Side-chain replacements in a minibinder against alkaline shock protein 23

Target, bacterial alkaline shock protein 23: METEKNGYALNNEEFGTVKIANDVVAMIAGLAATEVDGVGAMVGNITNELMGKVGMKKQTKGVKVDILDGNVSVELAVTMEYGFNIPTTCNKVQEKVKNAIETMTGFKVSDVNIRIVGIKMASEK

Starting minibinder, 64 residues: MEVDIAVLALGKNTYVFLIDEDGEVRKEITVERSEENEKKAIKEMKEIAKEEGFDVKEIQVFRN

Modelled complex:
Amino acid sequence: METEKNGYALNNEEFGTVKIANDVVAMIAGLAATEVDGVGAMVGNITNELMGKVGMKKQTKGVKVDILDGNVSVELAVTMEYGFNIPTTCNKVQEKVKNAIETMTGFKVSDVNIRIVGIKMASEK
Amino acid sequence: MEVDIAVLALGKNTYVFLIDEDGEVRKEITVERSEENEKKAIKEMKEIAKEEGFDVKEIQVFRN
């Protein structure tokens, strides 16, 4: 009975509950990924970027989430900062995102897929 | 307009989001993570929603 008190006490309406959970999981993934050193920016879908939306949606930009029966699949599109080891940084992102989602929601993360869409140049001040 | 409040206590910070029905974040508050700051941030976000004429439908809290 402890699963419904600490941050996901949604009822059993599958189609409505799944939509809300996807938004929250995507926000968690985006925040966790950007906390890893070497991750530059999350890259939003073309619609958001073309419309010139303010940065209030950056936590969900570049994150695609599928949730089925409590199993989560995440796809991330990111830029990497110049000078970081890409395989190492990607492994850290995968671990950070998986851990954050599992500990915060109780969902099981089946995979975290990363697409690197560009490299951010060093010393952009 | 109906909105939800999502509270994410992640790492050293707590992030509080005001989210509309389309999944757009209308407002964000970030505070240092603590029980006191979480309660204050939620209260502040409720007040912001009221000032903007939004109806808060749900508040969900997630912590790691």

The site is largely helical, with a hydrophobic patch formed by target Val24, Met27, Ile28, Leu31, Ala32 and Met104. The starting binder covers it with Leu8, Tyr15, Phe17, Ile19 and Phe62 from its strands, and Leu10 and Asn64 from its loops. All structures and binding outcomes here are computed, not measured. Each variant is made from the current lead, initially the starting design, and compared with it.

1. Engineered into the current lead, Y15M is predicted to loosen binding. Binder Tyr15, on strand 2, rests against target Leu31, whereas the methionine variant has no reliable bound arrangement. A flexible chain may be a poor substitute for the broad, rigid ring, and Tyr15 stays.

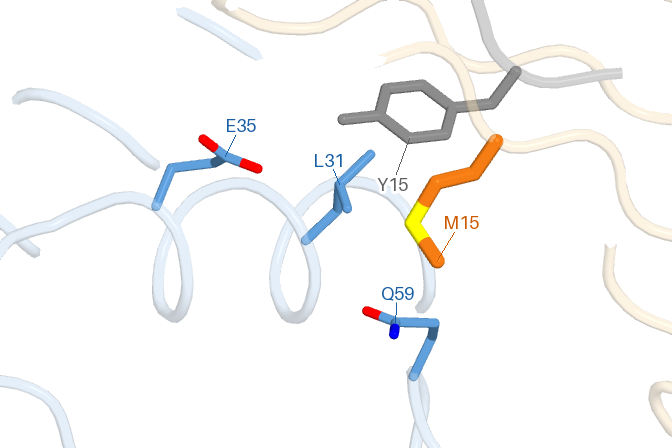
Y15M near target Leu31, Glu35 and Gln59, with the old side chain gray, the new one orange and target residues blue. Only one of the repeated predictions is pictured each time, with dashes for its possible hydrogen bonds; the description keeps to bonds found in a majority of the models.

2. V25M with R26V: no predicted change in binding. In a binder loop, Met25 packs against target Met27, which Val25 only grazes, while position 26 on strand 3 makes no lasting contact either way. The binder shifts without a net gain, and neither replacement is kept.

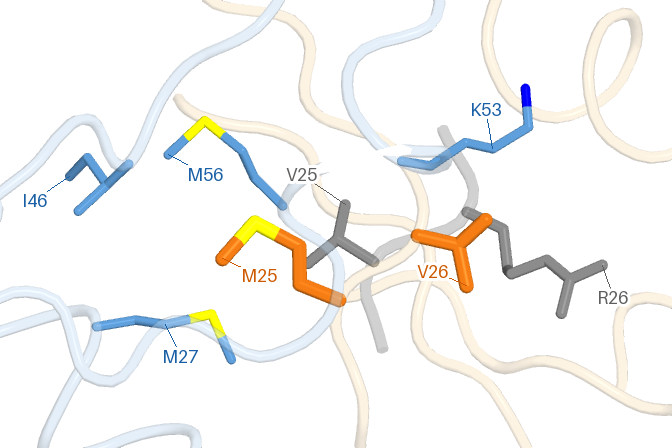
V25M and R26V with target Met27, Ile46, Lys53 and Met56.

3. There is reason to expect that K27L with F62I weakens binding. Binder Lys27, on strand 3, has no stable partner, while Phe62, on strand 5, lies against target Val24 and Met104. The variant cannot be placed with confidence and is dropped, though either replacement could be responsible.

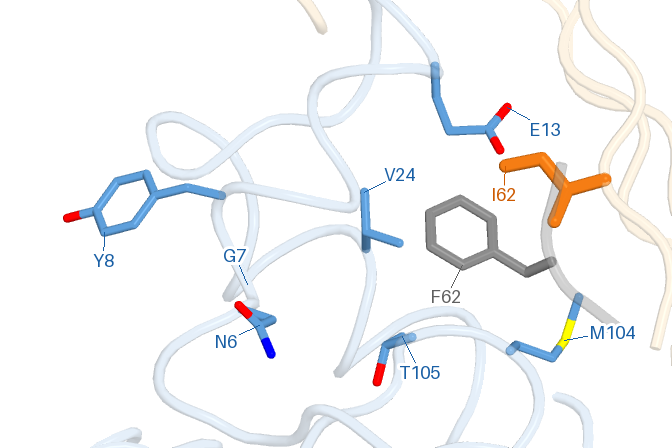
F62I with nearby target residues, including Val24, Met104 and Thr105.

4. Seemingly, the F62L variant's predicted affinity is about the same as the current lead's. Leucine keeps the contact with target Met104 but loses Val24, suggesting that a smaller hydrophobic side chain suffices here. With nothing gained, binder Phe62 stays.

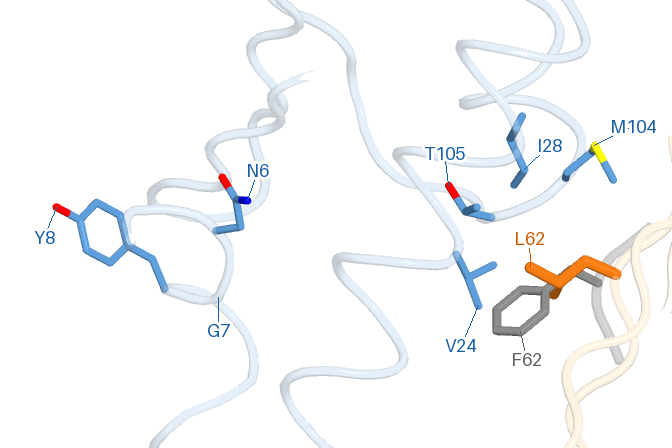
F62L with nearby target residues, including Val24, Ile28 and Met104.

5. Introducing N64W loosens modelled binding. Asn64, the binder's last residue, sits against target Thr103 and Met104, and with tryptophan no dependable complex emerges. The large ring may be hard to fit against this helix, and it is not kept.

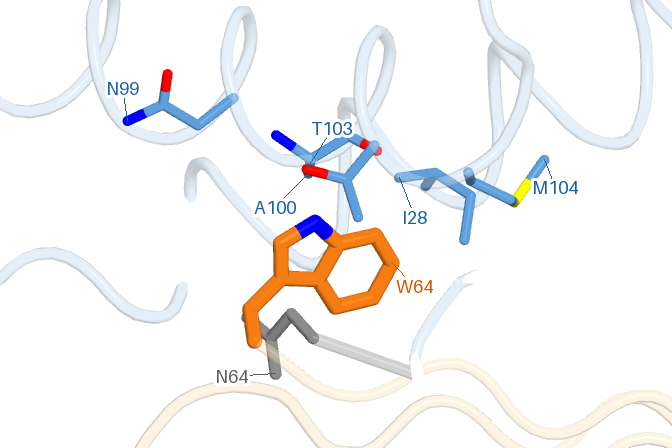
N64W with target Ile28, Asn99, Ala100, Thr103 and Met104.

6. K57R: essentially no change in computed binding. Neither positive side chain engages the target steadily from this binder loop. The binder shifts and its Glu24 loses contact with the target's own Lys57, apparently at little cost. The current lead stands.

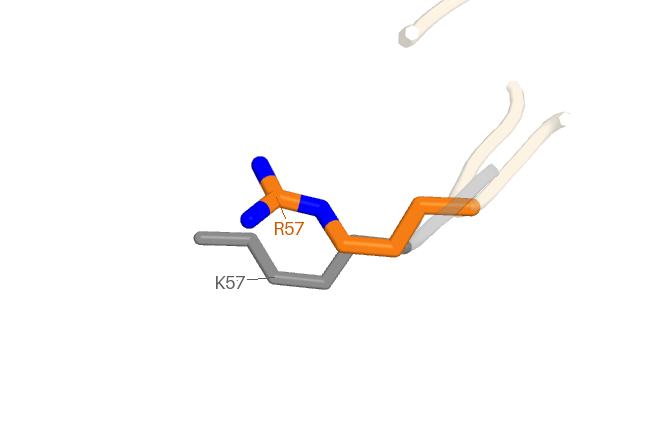
K57R, with no target residue close enough to be drawn.

7. V61S is expected to make binding neither stronger nor weaker. Binder Val61, on strand 5, only brushes target Asn6, and serine holds no contact. Again the binder moves and its Glu24 leaves target Lys57, which suggests that this contact is dispensable. Val61 is retained.

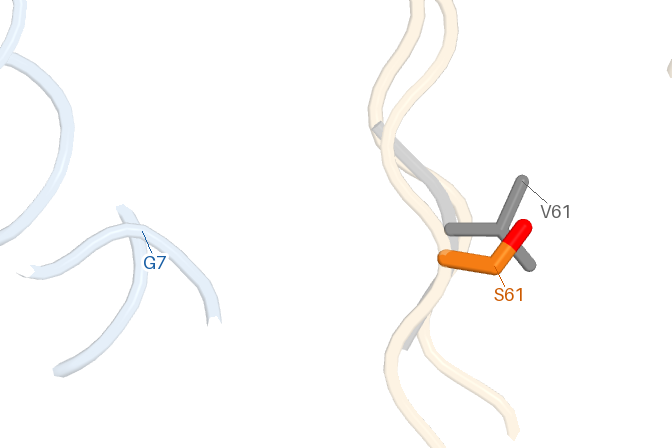
V61S with target Gly7.

8. With E21T and N64Y together, predicted affinity appears lower than the current lead's. Beforehand, binder loop residue Glu21 makes a backbone hydrogen bond to target Lys19, and Asn64 meets target Thr103 and Met104. Afterward, the binder's placement is uncertain. The pair is discarded, and this variant alone cannot separate their effects.

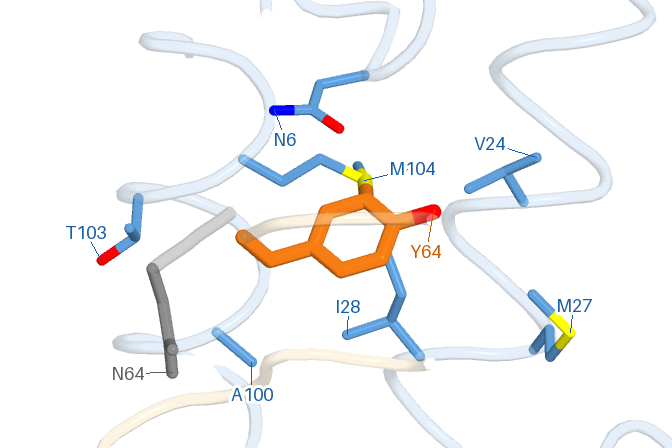
N64Y with nearby target residues, including Ala100, Thr103 and Met104.

9. Built into the current lead, E58D preserves predicted binding. Binder Glu58, in a loop, just reaches target Ile20, and the shorter aspartate keeps the charge but not that touch. So marginal a contact probably contributes little. The replacement is not adopted.

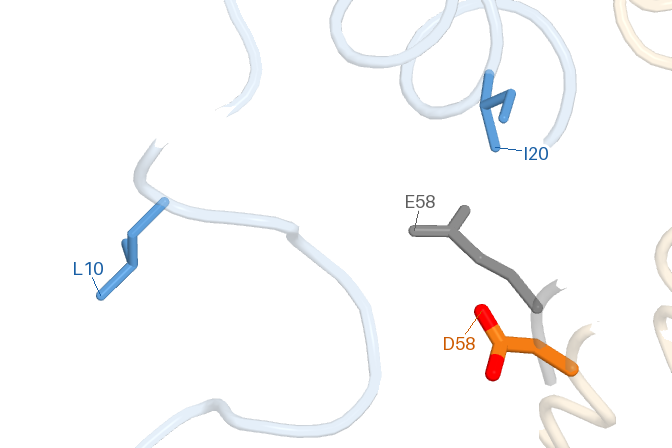
E58D with target Leu10 and Ile20.

10. N64Y alone: a worse binder in the prediction. The packing of binder Asn64 on target Thr103 and Met104 gives way to an unreliable complex, so tyrosine could by itself explain variant 8. As with tryptophan, an aromatic ring seems ill suited here, and it is dropped.

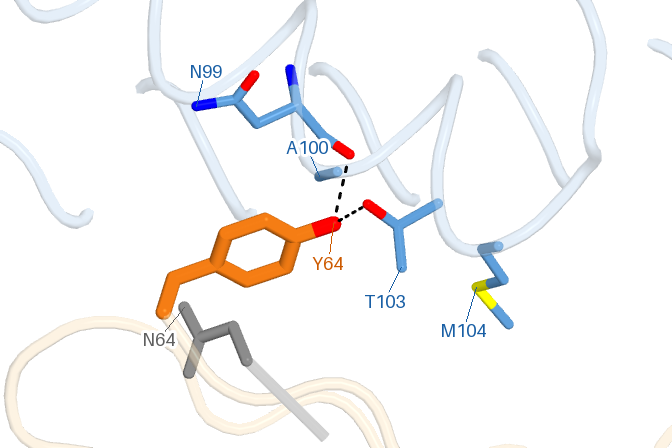
N64Y with target Asn99, Ala100, Thr103 and Met104.

11. There is reason to expect that A6L strengthens binding. Binder Ala6, on strand 1, makes no sustained contact, but leucine reaches target Val24 and Met27. Covering more of the hydrophobic patch plausibly outweighs the lost contact between binder Leu10 and target Leu31. This variant becomes the current lead.

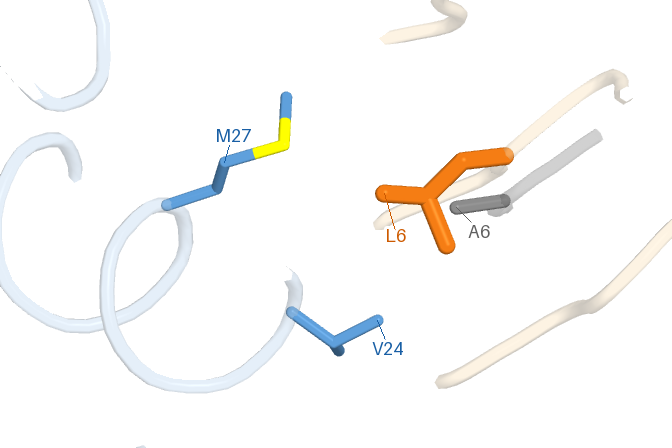
A6L with target Val24 and Met27.

12. The N64Q variant's computed affinity appears higher than the current lead's. Binder Asn64 now touches only target Met104, whereas glutamine packs against Ala100 and Met104 and hydrogen-bonds to Asn99. Binder Leu10 also regains target Leu31. An extra methylene probably adds reach while keeping the polar amide, and N64Q is carried forward.

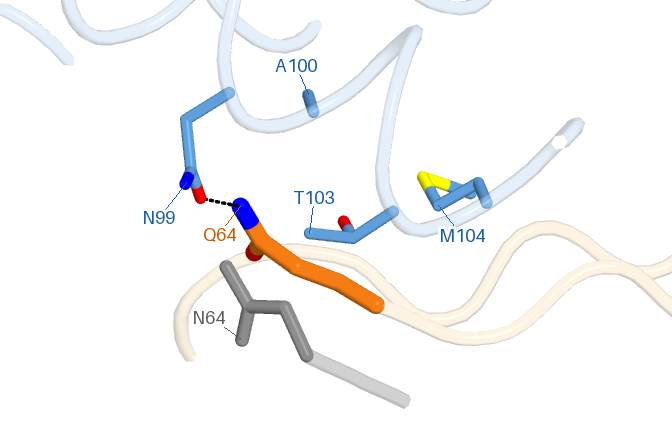
N64Q with target Asn99, Ala100, Thr103 and Met104.

13. Engineered in together, G11E and E58G tighten predicted binding. Binder Gly11 only skims target Glu35, whereas Glu11 forms a salt bridge from the same loop to target Lys96. Binder Leu10 and Lys12 gain packing on Glu35, and binder Asn13 gains a backbone hydrogen bond to it. Position 58 has no steady contact before or after, so G11E is the likelier cause, but no variant isolates it. Both replacements join the current lead.

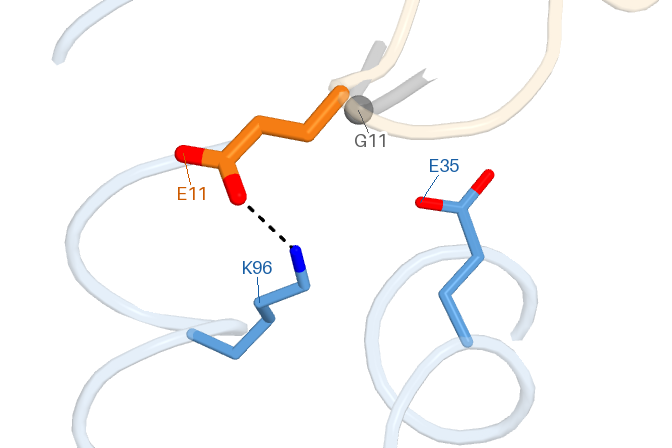
G11E with target Glu35 and Lys96.

14. R63I: a far worse binder, as modelled. On binder strand 5, arginine and isoleucine alike only graze target Thr103 and Met104, so the local contacts do not explain the drop. The binder shifts and its Phe17 and Glu28 both lose target Gln59, suggesting an indirect effect. Arg63 stays.

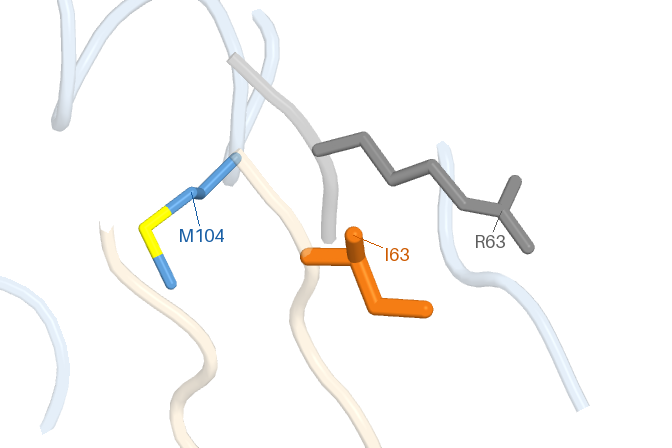
R63I with target Met104.

15. Q64L is expected to make binding much weaker. Binder Gln64 lies against target Ala100 and Met104, while leucine meets Asn99, Ala100 and Thr103 as the binder moves. New contacts form with target Glu35 and Thr103, but binder Leu6 and Leu8 lose target Met27, and binder Leu10 loses target Met104. The gains at the edge apparently cannot repay the lost central packing, and Gln64 is retained.

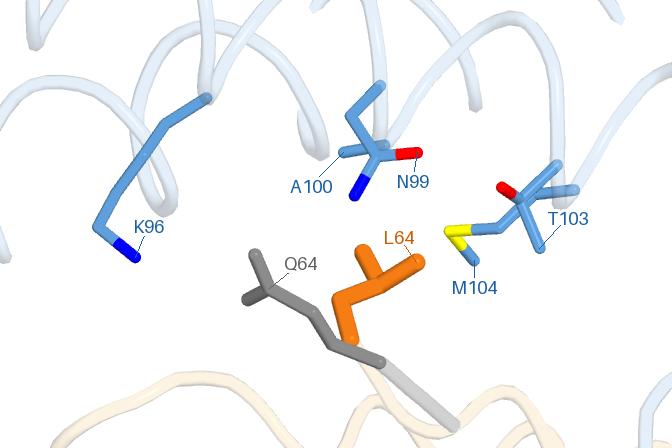
Q64L with target Lys96, Asn99, Ala100, Thr103 and Met104.

16. Seemingly, the F17Y variant's predicted affinity roughly matches the current lead's. Binder Phe17, on strand 2, contacts target Met27, Leu31 and Gln59, while tyrosine keeps only Met27. A ring against Met27 may be enough, but the added hydroxyl brings no advantage and is not kept.

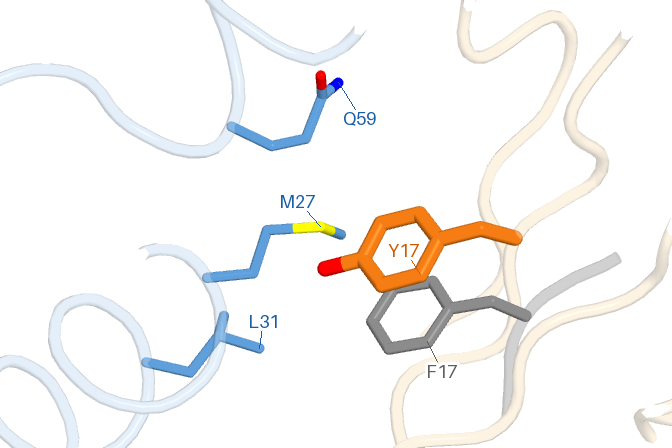
F17Y with target Met27, Leu31 and Gln59.

17. Placed in the current lead, E28F loosens computed binding. Binder Glu28, on strand 3, hydrogen-bonds to Gln59 in a target loop. Phenylalanine instead leans on target Met51, and the binder shifts. The new hydrophobic contact seems a poor trade for the polar one, so Glu28 stays.

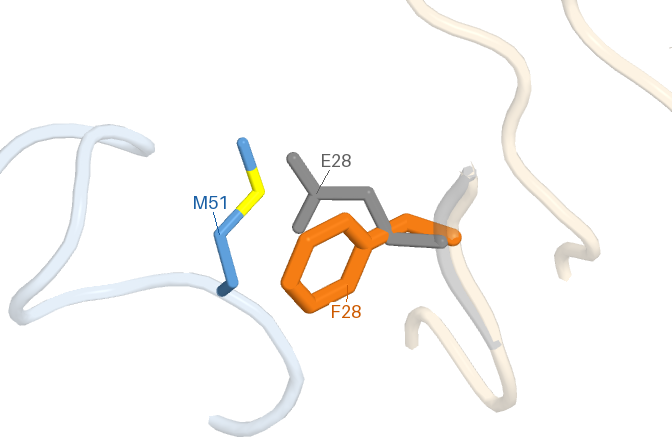
E28F with target Met51, the old binder overlaid on the new pose.

18. F62L, now in the updated lead: no appreciable change in predicted binding. As in variant 4, leucine holds target Met104 and gives up Val24, which again suggests that the ring is not essential. Binder Phe62 remains.

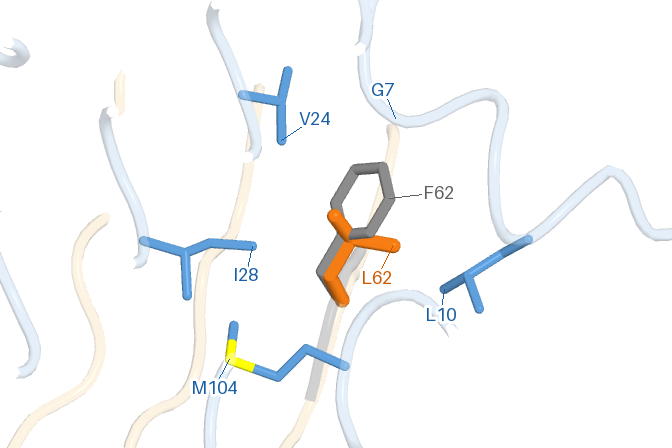
F62L near target Val24, Ile28 and Met104, the old binder overlaid on the new pose.

The best design overall is variant 13, carrying A6L, G11E, E58G and N64Q. It is predicted to bind far better than the starting design, and its interface is modelled with confidence.

Final sequence: MEVDILVLALEKNTYVFLIDEDGEVRKEITVERSEENEKKAIKEMKEIAKEEGFDVKGIQVFRQ

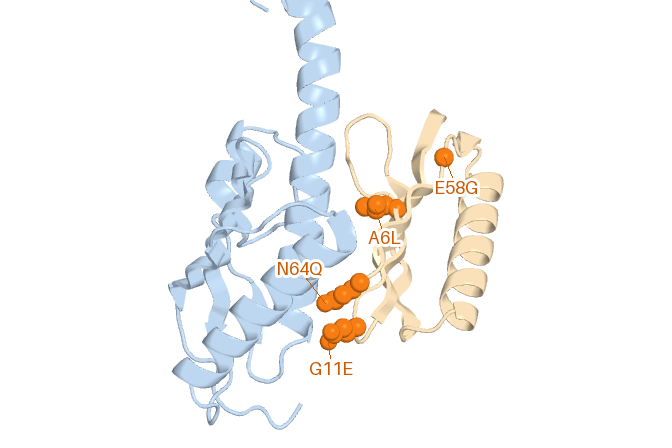
The whole final complex, with the target pale blue, the binder pale orange and side chains that differ from the start as orange spheres.

The predictions favor a hydrophobic center, with binder Leu6, Leu8 and Leu10 together covering target Met27, Ile28, Leu31, Ala32 and Met104. Beside them, binder position 15 prefers tyrosine to methionine against target Leu31. Binder position 17 accepts phenylalanine or tyrosine against target Met27, and position 62 accepts phenylalanine or leucine against target Met104.

Around this center, they favor polar partners. Binder Glu11 and Lys12 form salt bridges with target Lys96 and Asp37, respectively. Binder Lys12, Asn13 and Tyr15 hydrogen-bond with target Glu35, and binder Glu28 with target Gln59. Glutamine is the best residue tried at binder position 64, where it packs against target Ala100 and Met104, although its hydrogen bond to Asn99 is absent from the final model.

The predictions argue against tryptophan, tyrosine or leucine at binder position 64, isoleucine in place of Arg63, and phenylalanine in place of Glu28. Added hydrophobic bulk is favored at position 6, where it reaches the target's hydrophobic patch, while these outer positions are better left polar.